User: An exposed strand offers backbone hydrogen bonds, but a partner must also accommodate the greasy and polar side chains around it. How does a nanobody handle such a site on this DUF177 domain-containing protein from Bacteroidales?

Target: MPKGRSLLELSFGREFFDSFGNSEVLDADLKAVLHVDNHSLTVDVACEISGSVTVECDRCLEDLEIPVETSFEESYAPQTDELDLSQDIYDYILVSLPMQRVHPDGGCNGETIKYLSK

Starting nanobody: QVQLVESGGGLVQPGGSLRLSCAASGFTLSEVLMTWVRQAPGKGPEWIADIYGDRTEYRDDSTKGRFTISRDNAKNTLYLQMTSLKPEDTALYYCTAEIDTDDPYGITITYRGPGTQVTVSS

Expert: All structures and interface outcomes here are computed predictions, not measurements. Numbering is sequential along each chain, without an antibody scheme.

The binder's CDR3 loop lies along the target strand, with T108 and T110 pairing backbone to backbone with target S11 and E9. Binder I107, I109 and Y111 rest on the strand's leucines, while Y105 reaches a neighbouring helix. This design is the initial baseline, the running best on which each round builds.

User: What does I107T do?

Expert: It ranks lower. Isoleucine lies against target L10 and F16, whereas the threonine variant has no reliable pose. A smaller, polar side chain probably suits that oily patch poorly.

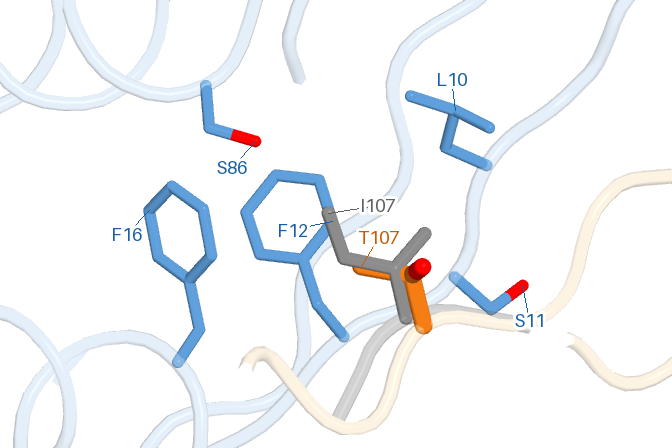
I107T is shown with the old side chain gray, the new one orange, and target residues including L10 and F16 blue. Dashes in these pictures mark polar contacts in a single prediction; the text counts only contacts that most of the models share.

User: And Y105R?

Expert: The ranking is about level, so the baseline stays. Arginine keeps the backbone bond to target F16 and contact with S19, but exchanges packing against F16, F20 and S86 for a D84 salt bridge and an S86 hydrogen bond. The polar gains may offset the lost packing.

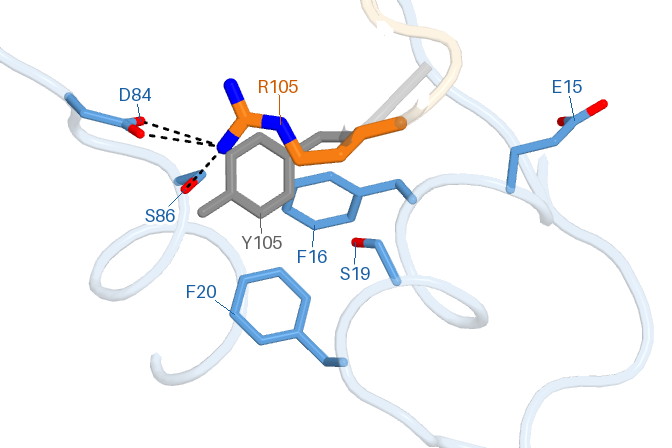
Y105R appears beside target F16, S19, D84 and S86.

User: What about Y105H+I109W?

Expert: The modelled interface improves greatly, making this the baseline. Histidine retains tyrosine's contacts and adds a hydrogen bond to target S19. Tryptophan spans target L8 and L10, where isoleucine reaches only L10. Nearby, binder T110 gains packing against target E9, and binder R112 a backbone bond to target L7. This round cannot apportion credit between the substitutions.

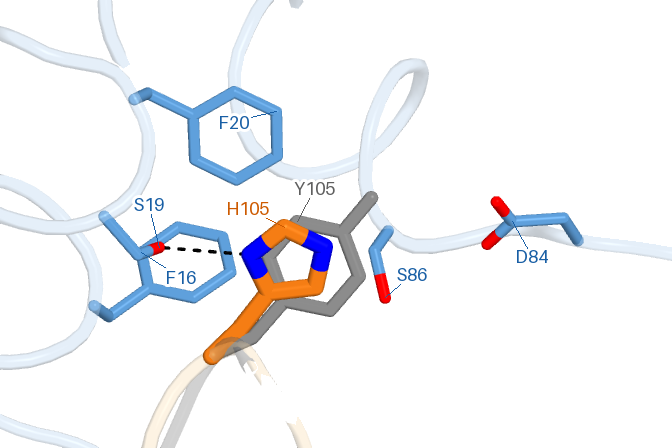
Y105H is drawn with target F16, S19, F20 and S86.

User: How does T108W fare?

Expert: It is predicted to bind far worse. The backbone bond to target S11 persists and tryptophan adds packing there, so the contacts do not explain the drop.

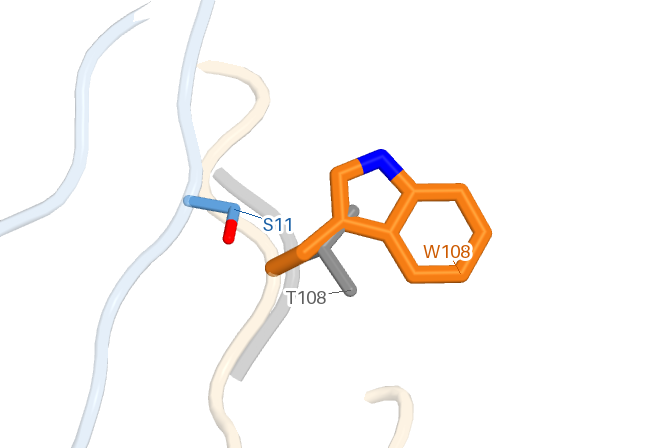
T108W sits beside target S11.

User: What happens with P104E+H105Y?

Expert: The predicted effect is strongly negative. Binder P104 only grazes target S19 while H105 engages the helix, and the variant cannot be placed confidently. Since tyrosine docks in the starting design, losing proline's rigidity may matter, but neither substitution is isolated.

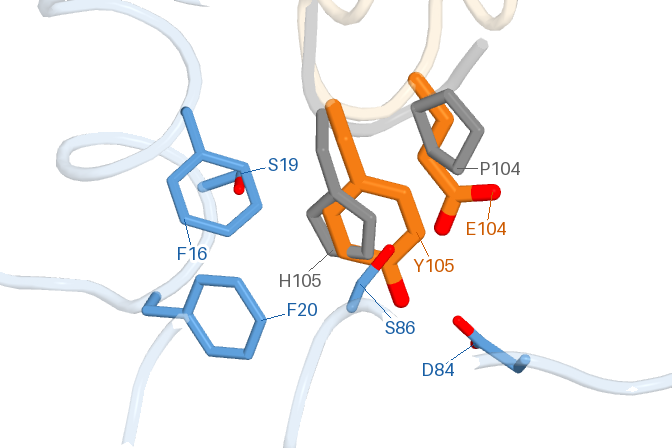
P104E+H105Y is shown near target F16, S19 and F20.

User: And Y111P?

Expert: It ranks far lower. Tyrosine leans on target L8, while proline leaves no dependable pose. Its constrained backbone and missing amide hydrogen probably disrupt the strand pairing.

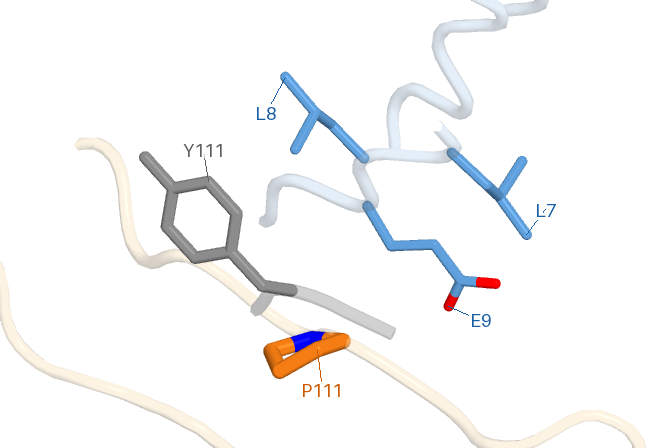
Y111P appears with target L7, L8 and E9.

User: What does V32H do in CDR1?

Expert: It ranks higher and becomes the baseline. Neither residue touches the target consistently, suggesting an indirect effect. Binder Q1 gains a backbone bond to target K3 and contact with G4, and binder V2 meets target P2, although T110 loses its packing against target E9.

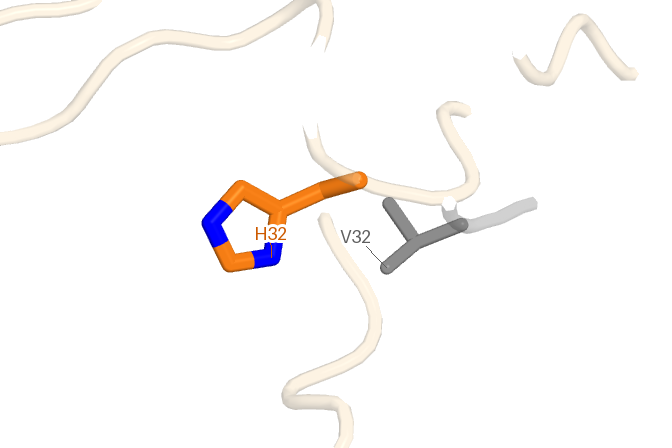
V32H is shown with no target residue close enough to draw.

User: How about H105A?

Expert: The modelled interface deteriorates sharply. Histidine fits against target F16, S19, F20 and S86, but with alanine the docking is uncertain. A methyl group is probably too small to replace either a ring or arginine's polar reach.

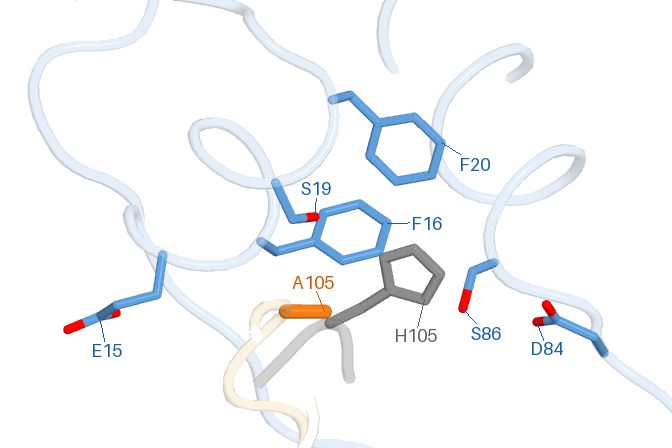
H105A is drawn among target F16, S19, F20 and S86.

User: What follows from W109V?

Expert: Predicted binding is much worse. Both residues touch target L10, tryptophan's only partner in this baseline, but the binder's N-terminal contacts with target P2, K3 and G4 vanish. Valine may cover too little surface to hold the same arrangement.

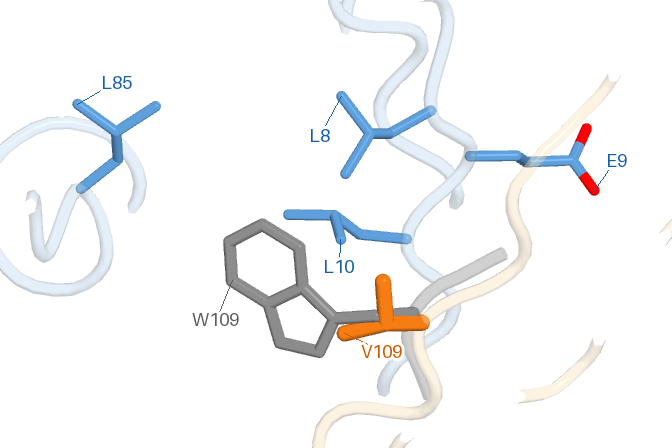
W109V lies near target L8, L10 and L85.

User: And I107Y?

Expert: This ranks far lower. Isoleucine now nestles among target L10, F12 and F16, and tyrosine yields no trustworthy pose. Its bulk or its hydroxyl may be hard to bury there.

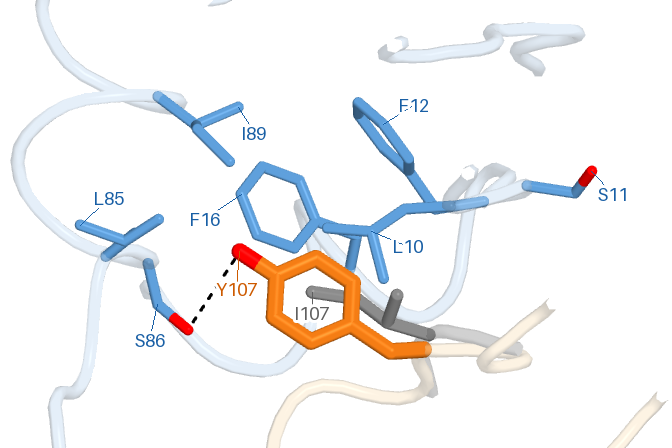
I107Y appears among target L10, F12 and F16.

User: What about I107F?

Expert: The predicted effect is strongly negative. Phenylalanine keeps isoleucine's partners and adds target S86, to which binder H105 also gains a hydrogen bond, but the N-terminal contacts disappear. Shape seems to matter here beyond hydrophobicity.

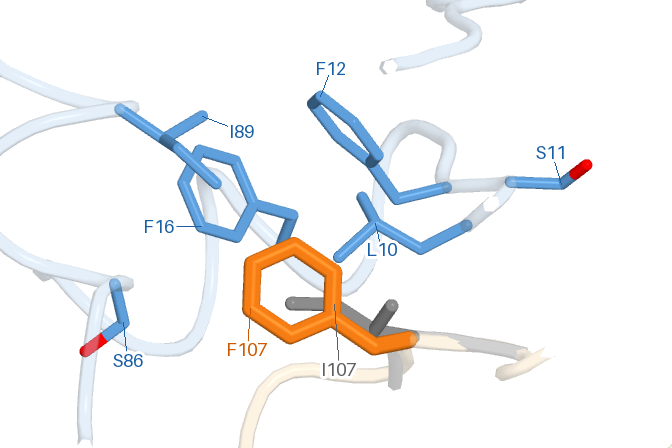
I107F is shown with target L10, F12, F16 and S86.

User: How does Y111L compare?

Expert: It ranks about the same, leaving the baseline in place. Leucine also covers target L8, so a ring seems unnecessary. Binder T110 trades its side-chain hydrogen bond to target E9 for packing, and some N-terminal contacts go.

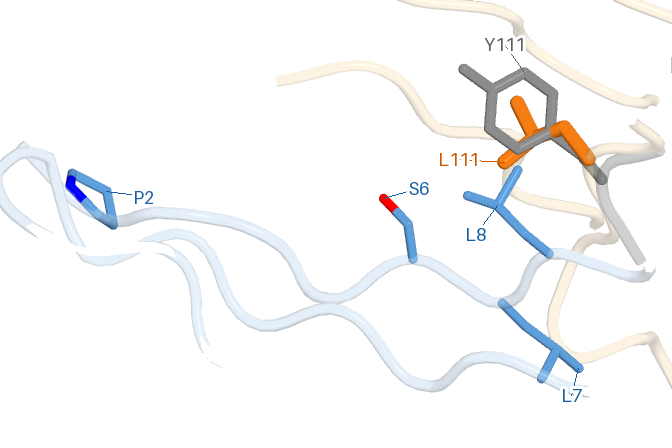
Y111L sits near target P2, L7 and L8.

User: What does I107T+T108L give?

Expert: The modelled interface deteriorates greatly. No convincing pose replaces the baseline's hydrophobic packing at binder 107 and backbone pairing at 108. I107T alone is unfavorable on the starting design, but leucine's share is unknown.

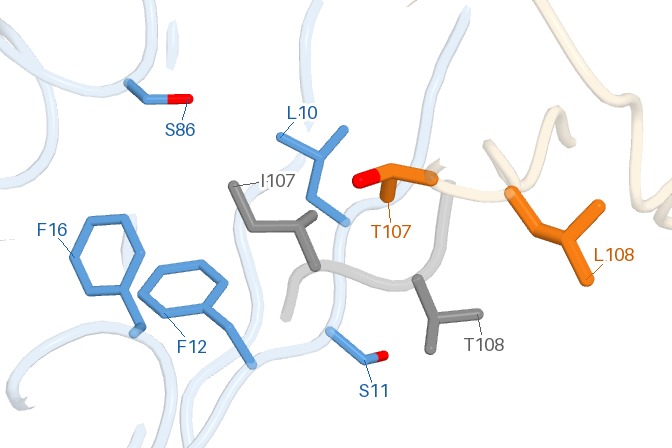
I107T+T108L is laid onto the earlier design's pose beside target L10, S11 and F16.

User: And G106Y+I107N?

Expert: The pair is predicted to bind far worse. Binder G106 skims target S11, F12 and E15 beside the well-packed I107, and the variant's placement is unresolved. Tyrosine could crowd the loop, or asparagine could be too polar for the patch.

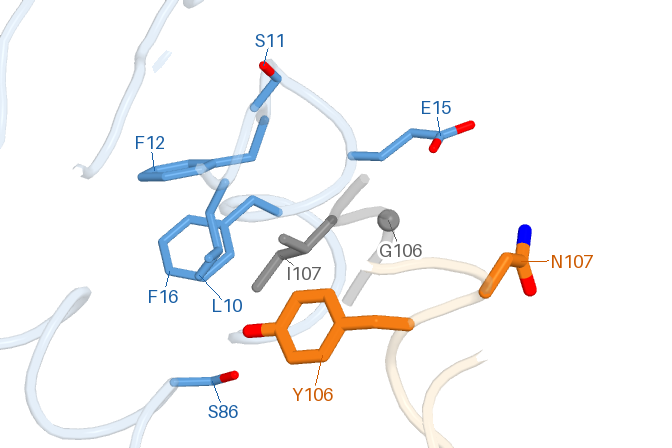
G106Y+I107N is overlaid on the earlier design's pose near target F12, E15 and F16.

User: What happens with W109I?

Expert: It ranks much lower. Isoleucine still meets target L10, but the baseline's N-terminal contacts give way to binder Q1 touching target P2. This isolated reversal suggests that tryptophan contributes to the earlier paired gain.

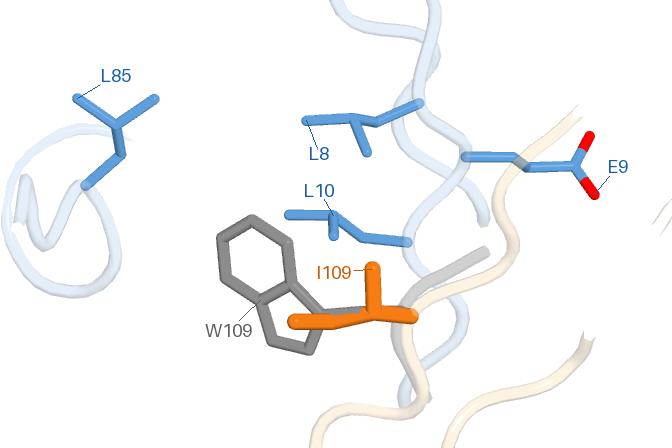
W109I is drawn beside target L8, L10 and L85.

User: How about H105Y+W109I?

Expert: The predicted effect is heavily negative. Packing against the target helix and L10 remains, but the hydrogen bond to target S19 and the N-terminal contacts are lost. W109I alone causes a large drop, so histidine's own value stays uncertain.

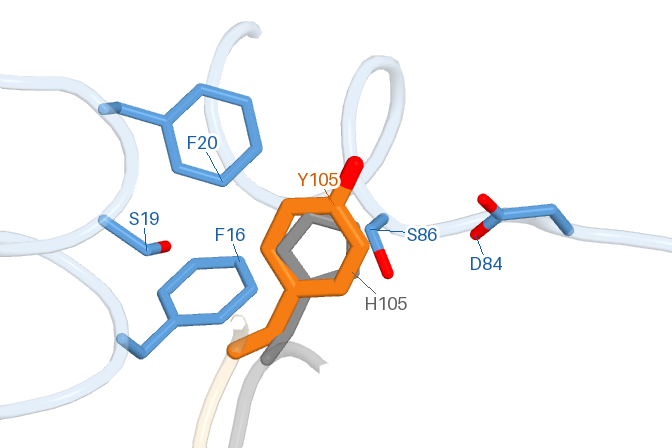
H105Y appears with target F16, S19, F20 and S86.

User: What does T110Y do?

Expert: It ranks far higher and becomes the baseline. Tyrosine keeps the backbone pairing with target E9 and replaces threonine's side-chain hydrogen bond with packing, plausibly against glutamate's methylene groups. The binder's framework also engages: Q39 and Y94 hydrogen-bond to target K31 and E9, respectively, and R112 contacts target L8. This broader footprint apparently outweighs losing Q1's bond to target K3.

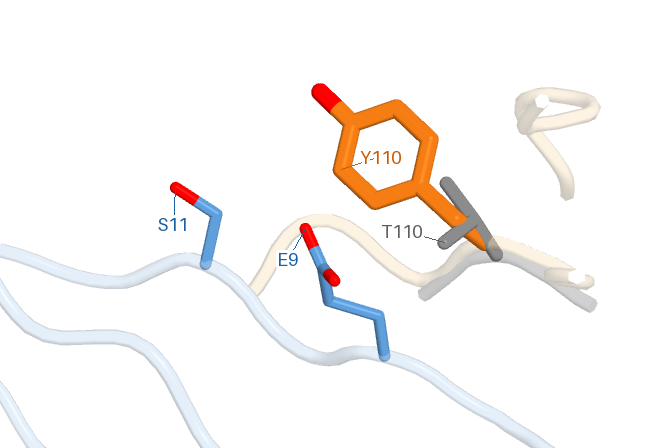
T110Y is shown beside target E9 and S11.

User: And Y111Q?

Expert: The predicted effect is roughly neutral, so tyrosine stays. Packing against target L8 gives way to a hydrogen bond with the backbone of target L7, seemingly an even exchange.

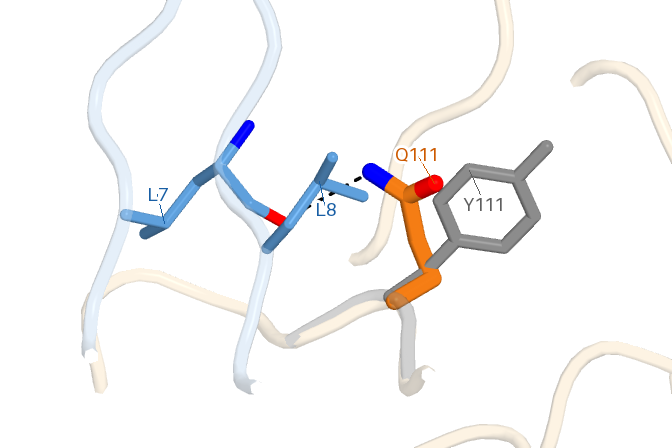
Y111Q lies next to target L7 and L8.

User: How does W109L fare?

Expert: It is predicted to bind worse. Leucine touches target L8 and L10, as tryptophan does in this baseline, but probably covers them less fully than the broad indole ring.

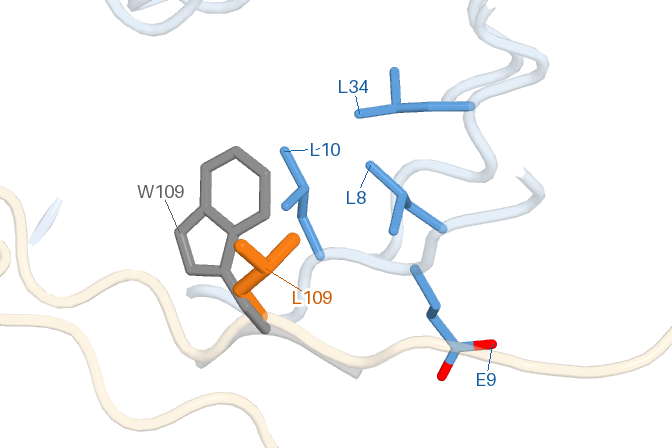
W109L is drawn with target L8, L10 and L34.

User: Which design is best overall?

Expert: V32H+Y105H+I109W+T110Y ranks far above the start, with a confidently predicted interface.

Final sequence: QVQLVESGGGLVQPGGSLRLSCAASGFTLSEHLMTWVRQAPGKGPEWIADIYGDRTEYRDDSTKGRFTISRDNAKNTLYLQMTSLKPEDTALYYCTAEIDTDDPHGITWYYRGPGTQVTVSS

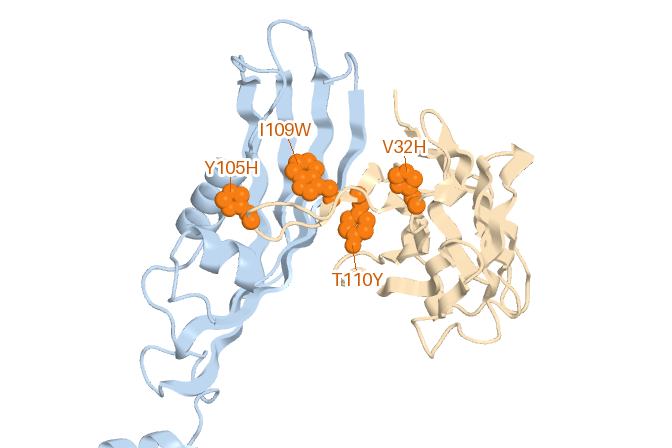
The final complex shows the target in pale blue, the binder in pale orange, and side chains changed from the start as orange spheres.

User: What does this target want from a binder?

Expert: The predictions favor backbone pairing from binder 105, 108, 110 and 112 to target F16, S11, E9 and L7, respectively, supported by closely fitting side chains. On the hydrophobic face, they prefer isoleucine at 107 against target L10, F12 and F16, and broad tryptophan at 109 over L8 and L10. They also favor tyrosine at 110 against target E9, with polar framework residues reaching E9 and K31.

Binder 105 appears to need enough reach to engage the helix, and histidine supplies both packing and a hydrogen bond. Histidine at 32 seems to help indirectly, while 111 tolerates tyrosine, leucine or glutamine.

The predictions disfavor alanine at 105, polar or aromatic residues at 107, tryptophan at 108, smaller aliphatic residues at 109, and proline at 111.